Nanobody recognition of a Paenibacillus helix-turn-helix protein

The target was a Paenibacillus protein containing a helix-turn-helix conjugative transposon-like domain, and the sequence used may represent only one domain of it.

Target sequence: MEKDLYTLVSLAQQGDRGALESILEMFSPLLNKQKRMVGLNDQDDLLQTLRELLIEKTLHFDIEHSPDFSHFKKLKGELNDD

Its binding site was mostly helical, with exposed leucines, methionines and phenylalanines alongside polar and charged residues. The binder was a nanobody that met this surface with its three variable loops (CDR1, CDR2 and CDR3) and part of its framework.

Starting nanobody: DVQLVESGGGLVQPGGSLRLSCAASGFEADDDWMGWFRQAPGKEREFIGGINSDKGATYYAVSVKGRFTISRDNSKNTLYLQMNSLRPEDTAVYYCAAIEVLFGGGLTITIYWGQGTLVTVSS

Modelled complex:
Amino acid sequence: MEKDLYTLVSLAQQGDRGALESILEMFSPLLNKQKRMVGLNDQDDLLQTLRELLIEKTLHFDIEHSPDFSHFKKLKGELNDD
Amino acid sequence: DVQLVESGGGLVQPGGSLRLSCAASGFEADDDWMGWFRQAPGKEREFIGGINSDKGATYYAVSVKGRFTISRDNSKNTLYLQMNSLRPEDTAVYYCAAIEVLFGGGLTITIYWGQGTLVTVSS
Repeated sequence: MEKDLYTLVSLAQQGDRGALESILEMFSPLLNKQKRMVGLNDQDDLLQTLRELLIEKTLHFDIEHSPDFSHFKKLKGELNDD
Repeated sequence: DVQLVESGGGLVQPGGSLRLSCAASGFEADDDWMGWFRQAPGKEREFIGGINSDKGATYYAVSVKGRFTISRDNSKNTLYLQMNSLRPEDTAVYYCAAIEVLFGGGLTITIYWGQGTLVTVSS
């Protein structure tokens, strides 16, 4: 059963590691796109750095005071400098 | 508007030291990542390392580990790169980067780059 992003973030903040991993997998294509910034030898380390940053943002997101929950349902995220 | 301004590059002899600075403006530093990259002519860009403001943890590429130190002053929104025991292969344009992740109307990842500062290690 696939859960929406709002539910996944809420569960991850409560300690659900499966929910956190689902979020990381959901955004994996966007994270992998960033590997093009560096050569092959550095790509895994950069990817790990980006995954850690996404984890920190997920755990600290103020879900109760987000003014527009409908944006979570779009799922895909876009890079501002793409 | 986000700006990253690097300074401190120059010519130095092998074995010498330099300290690079990167002043950031126009974004919140609380949860953002900042780091250093470098690119020598004709080569792919290298990831040198970075620091997460939330943890203070640092990552360093093997090629610079033990010689370079990354630090950050969050009150000044400034990133530093202390380079010691410099070698000719450290010659490159050094770039500061900041990665902003906005997690509210959908996930947005934005990468900001400085203009680069040239470091030349040569006799």

All structures and outcomes described here were predicted by a model and, though plausible, were not verified by experiment. Residues are numbered sequentially along each chain, without an antibody numbering scheme. Every replacement was made in the nanobody, and each trial was built on and compared with the current lead, initially the starting design.

Trial 1. I99H+L107K altered two CDR3 residues: I99 lay against target L50 and L53, and L107 against target F27 and L54. The variant came out behind in the prediction and was dropped. It could not be placed reliably on the target. Polar or charged groups probably suited these hydrophobic surfaces poorly, although the two effects were not separated.

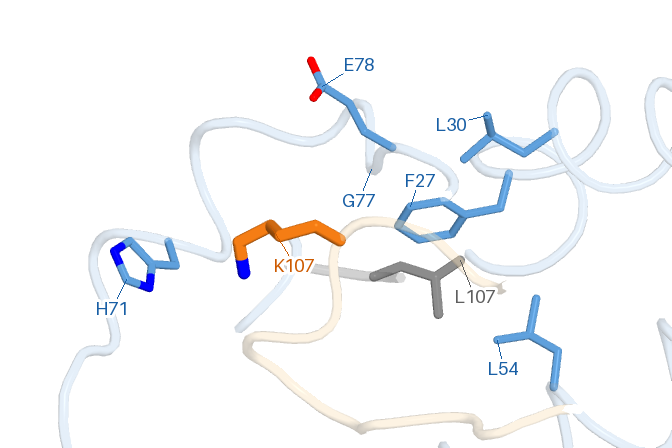
L107K, overlaid on the earlier design's pose, with the old side chain gray, the new one orange and target F27, L30, L54, H71, G77 and E78 blue. The close-ups each come from a single predicted structure, whose polar contacts are dashed; the text goes by what most predictions agree on, which may be fewer bonds.

Trial 2. K55R replaced a CDR2 lysine that formed a salt bridge with target E56. The calculation had no clear preference, so the current lead stayed. The pose shifted, R55 held no steady contact, and binder F103 reached target L5. Either the bridge contributed little or the shift compensated for its loss.

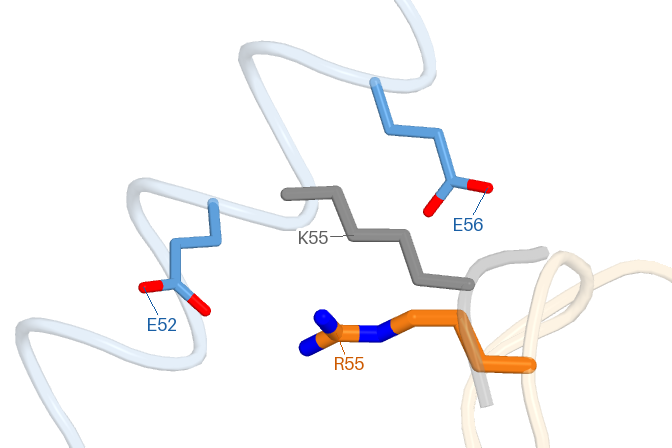
K55R with target E52 and E56.

Trial 3. I99V+V101I+T108S made conservative changes in CDR3. I99 touched target L50 and L53, V101 met target L53 and K57, and T108 grazed target E78. The variant came out level and was not kept. V99 retained both leucines, while I101 reached target F27, L53 and L54 but lost K57, including a backbone hydrogen bond. S108 remained marginal, and binder I109 gained target F27. Gains and losses may have cancelled.

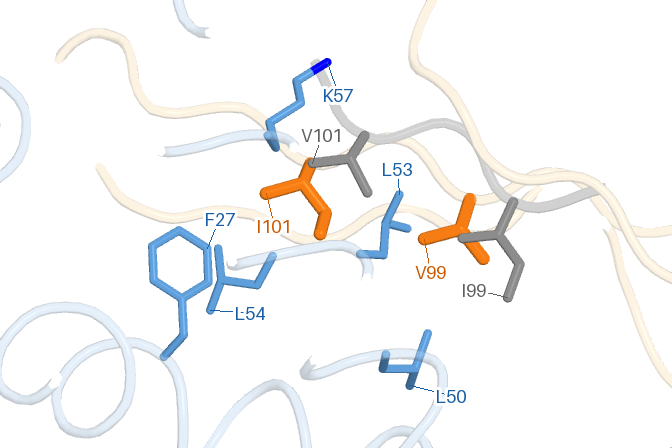
V101I and I99V with target F27, L50, L53, L54 and K57.

Trial 4. V101I+L107P changed the valine beside target L53 and K57 and the leucine beside target F27 and L54. The pair was favored by the calculation and became the current lead. I101 spanned target F27, L53, L54 and K57, and P107 rested on target M26 and F27. Binder F103 gained target L5 and F27, and binder I109 also gained F27. Isoleucine's extra carbon and proline's constrained backbone may have fitted CDR3 more closely to this hydrophobic patch, but neither was tested alone.

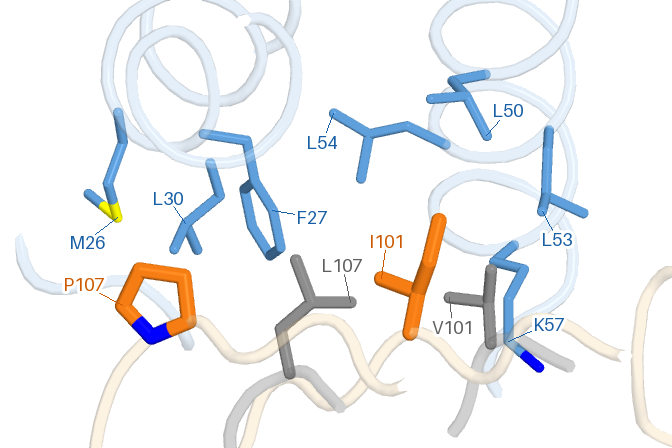
V101I and L107P with target M26, F27, L30, L50, L53, L54 and K57.

Trial 5. Y59D+T108D introduced two acids. Y59 in CDR2 was hydrogen-bonded to target D45, while T108 only brushed target F27 and L30. The prediction was essentially unchanged, and neither replacement was retained. D59 lost the contact, D108 stayed peripheral, and binder P107 gained target L5. The tyrosine's hydrogen bond appeared dispensable in this setting.

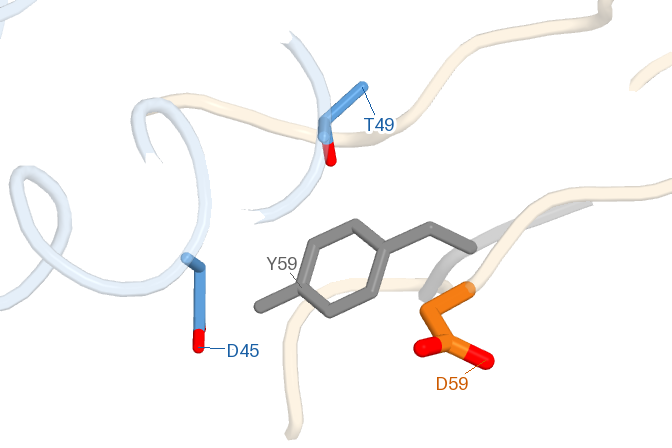
Y59D with target D45 and T49.

Trial 6. D54S+K55R changed two CDR2 residues near target E56, where D54 presented a like charge and K55 formed a salt bridge. The variant ran about even with the current lead, which stood. S54 had no steady partner, R55 kept the bridge, and binder I101 gained a backbone hydrogen bond to target K57. Repulsion between the two acids had probably cost little.

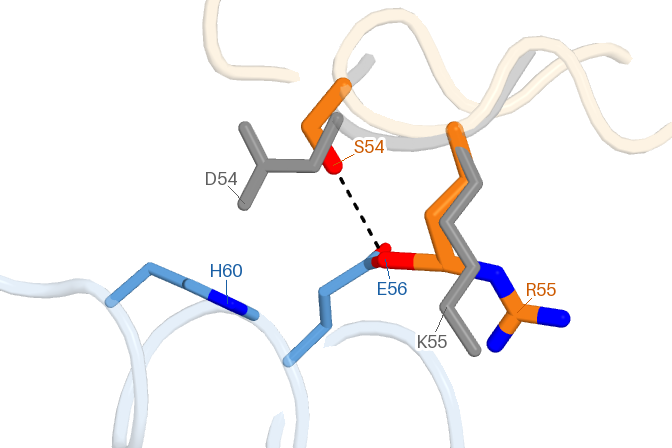
K55R and D54S with target E56 and H60.

Trial 7. D54H+I109F replaced the same aspartate near target E56 and a CDR3 isoleucine lying across target F27, L30, L31 and Q34. The calculation was indifferent, and the pair was set aside. H54 touched target H60, while F109 exchanged target F27 for L50. The larger ring seemed to redistribute the packing without improving it.

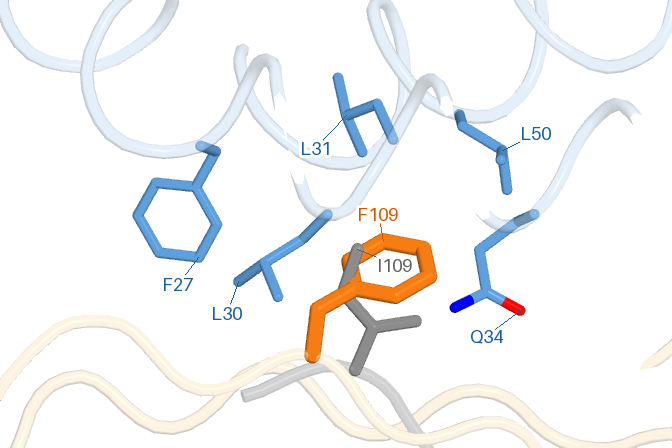
I109F with target F27, L30, L31, Q34 and L50.

Trial 8. N52T altered a CDR2 residue in glancing contact with target E52 and L53. It made no appreciable difference to the prediction, so asparagine stayed. T52 only skimmed target L53, suggesting that neither small polar side chain contributed much here.

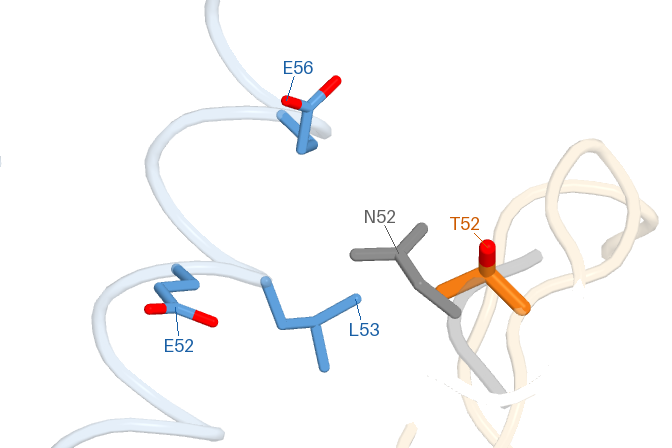
N52T with target E52, L53 and E56.

Trial 9. K55R was tried alone again, now with I101 and P107 present and the lysine still paired with target E56. It came out level and was not adopted. R55 preserved the salt bridge and hydrogen-bonded to target H60, while binder N52 bonded to target E56. Such polar contacts may have gained little because they displaced similar bonds to water.

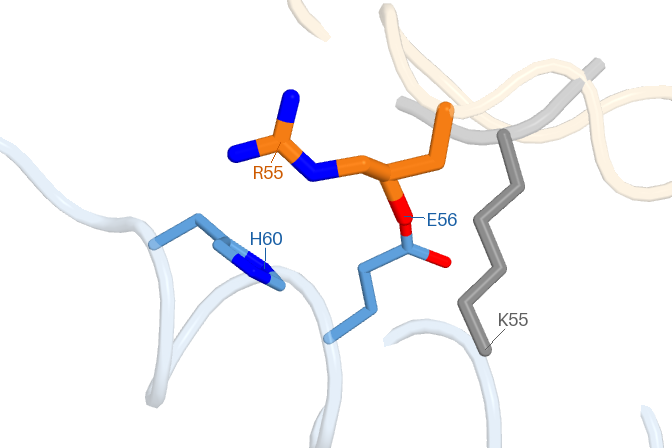
K55R with target E56 and H60.

Trial 10. L102I+G106E changed two CDR3 residues, of which L102 grazed target F27 and G106 had no stable contact. Neither the variant nor the current lead was favored, so the latter remained. I102 was equally marginal and E106 found no partner, which probably explained the tolerance for a new shape and a new charge.

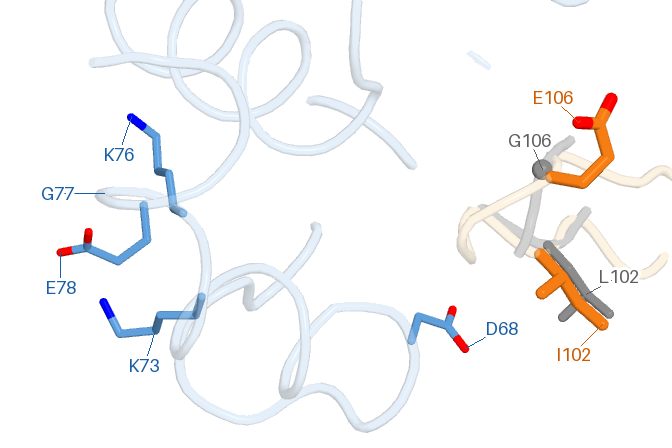
L102I and G106E with target D68, K73, K76, G77 and E78.

Trial 11. D54Y+I109H replaced the acid near target E56 and the isoleucine on target F27, L30, L31 and Q34. The prediction hardly moved, and the current lead was retained. Y54 lay along target L53, E56, K57 and H60, and the backbone bond between binder I101 and target K57 appeared. H109 hydrogen-bonded to target Q34 but lost F27 and L31. The added contacts may have offset poorer hydrophobic packing at position 109.

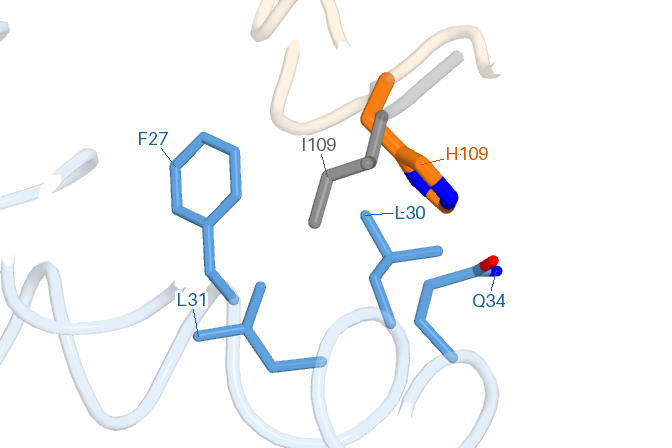
I109H with target F27, L30, L31 and Q34.

Trial 12. W33F+N52T+I99R involved all three loops. W33 in CDR1 covered target T49 and L53, N52 brushed target E52 and L53, and I99 sat against target L50 and L53. The combination was strongly disfavored by the calculation and discarded. No dependable binding arrangement emerged. Since N52T alone had been neutral, the likelier causes were a charged arginine facing leucines, the smaller ring at position 33, or both.

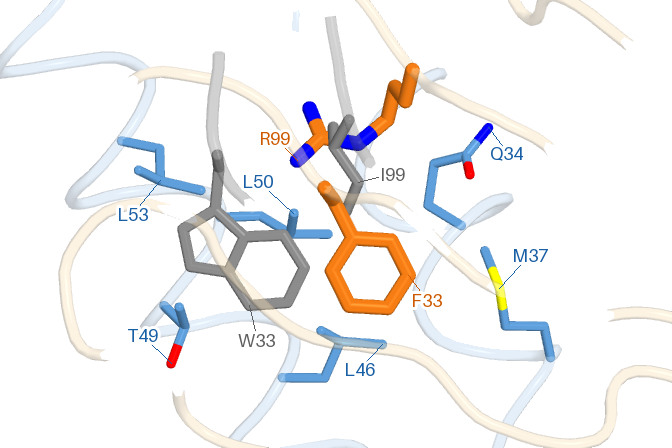
I99R and W33F with target Q34, M37, L46, T49, L50 and L53.

Trial 13. F103W+I109V enlarged one CDR3 side chain and shortened another. F103 touched target L5, F27, L54, K57, T58, F61 and F69, and I109 touched target F27, L30, L31 and Q34. The variant came out behind and was not kept. V109 retained its partners, whereas W103 gained target V9 and F72 but lost F27, L54, F61 and F69. This suggested that tryptophan fitted the pocket less well, though a cost from valine could not be excluded.

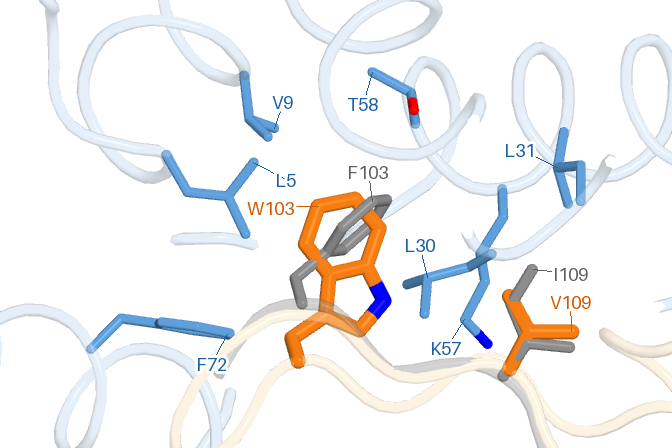
F103W and I109V with target L5, V9, L30, L31, K57, T58 and F72.

Trial 14. W33R+G106R put arginines in place of the tryptophan on target T49 and L53 and a glycine without a steady partner. The calculation disfavored the pair, leaving the current lead in place. The modelled pose was too uncertain to assign contacts. Position 106 had accepted glutamate, so loss of the broad aromatic face at position 33 was the more plausible cause, although arginine at 106 might also have mattered.

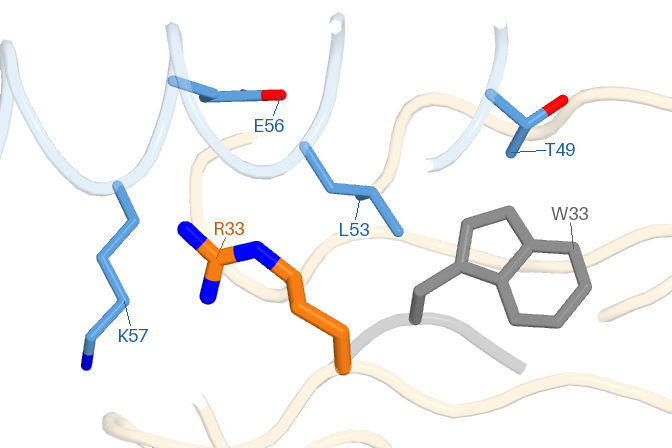
W33R with target T49, L53, E56 and K57.

Trial 15. Y59D+I99Q+G104R replaced the tyrosine bonded to target D45, the isoleucine on target L50 and L53, and a CDR3 glycine that grazed target F69. This variant came out far behind in the prediction and was dropped. Its position on the target was unresolved. Y59D had been tolerated earlier, pointing toward a polar amide against the leucines or a bulky arginine in place of a flexible glycine. Every variant with a polar or charged residue at 99 had fallen behind, though always with other replacements present.

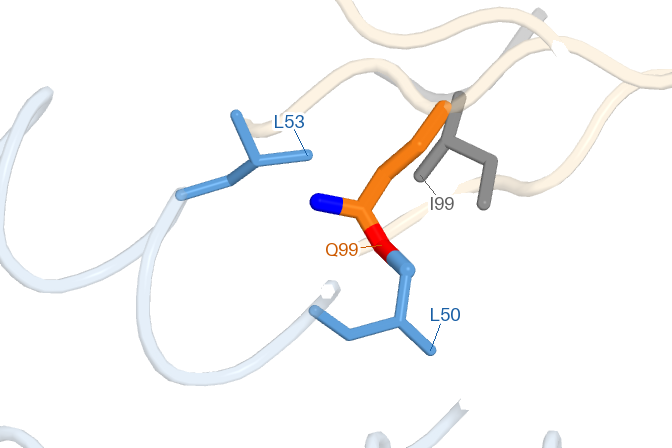
I99Q with target L50 and L53.

Trial 16. D31P+K55R+T108S changed a CDR1 aspartate lightly touching target K57, the lysine paired with target E56, and the threonine skimming target F27 and L30. The variant came out ahead in the prediction, and all three replacements entered the current lead. P31 made no steady contact, R55 kept the salt bridge, and S108 stayed peripheral. Target K57 gained contact with binder D32 and a backbone hydrogen bond with binder I101. K55R and T108S had appeared in neutral variants, so proline may have helped by shaping CDR1, but its effect was not isolated.

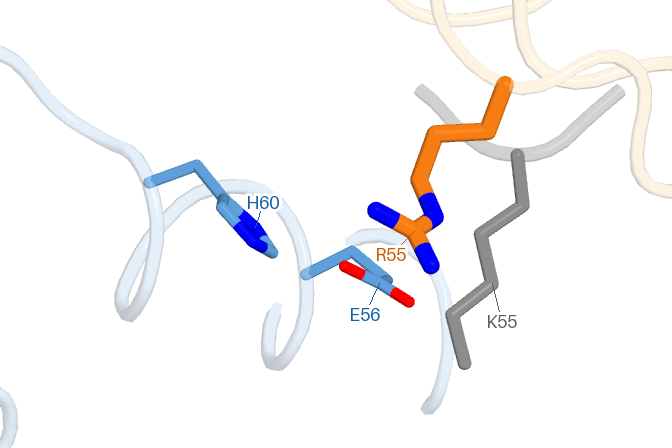
K55R beside target E56 and H60.

Trial 17. L102N placed a polar amide where leucine had only brushed target F27. The calculation favored it, and it was carried forward. N102 touched F27 just as lightly, so the contacts did not explain the gain. Asparagine may have better suited a water-exposed position or the local turn of the loop.

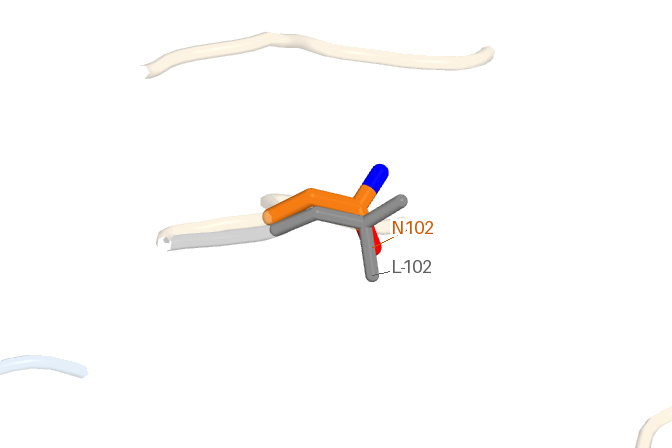
L102N, with no target residue close enough to be drawn.

The best design overall carried D31P+K55R+V101I+L102N+L107P+T108S. It came out far ahead of the starting nanobody in the prediction, and its interface was modelled with moderate confidence.

Final nanobody: DVQLVESGGGLVQPGGSLRLSCAASGFEADPDWMGWFRQAPGKEREFIGGINSDRGATYYAVSVKGRFTISRDNSKNTLYLQMNSLRPEDTAVYYCAAIEINFGGGPSITIYWGQGTLVTVSS

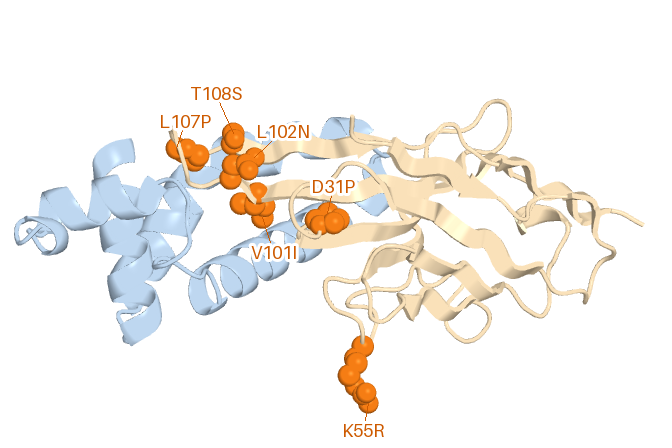
The whole final complex, with the target pale blue, the binder pale orange and side chains that differ from the start as orange spheres.

The predictions favored hydrophobic CDR3 side chains over the target's nonpolar helical surface. Binder I99 met target L53, I101 covered target F27, L53 and L54, and F103 sat among target L5, V9, F27, L54 and F61. Binder P107 and I109 extended this patch toward target M26, L30 and L31, while W33 in CDR1 covered target T49 and L53. Position 99 appeared to suit a branched aliphatic residue, whereas 109 was more permissive. Framework residues F37, R45, F47 and W113 met the target between M37 and T49 but were never varied.

At the margins, the favored design had proline at binder position 31 and asparagine at 102, while extra polar contacts from CDR2 brought no clear benefit alone. Judging from combined replacements, the predictions argued against polar or charged residues at 99, arginine at 33, lysine at 107 and the bulkier tryptophan at 103, and left phenylalanine at 33 and arginine at 104 suspect.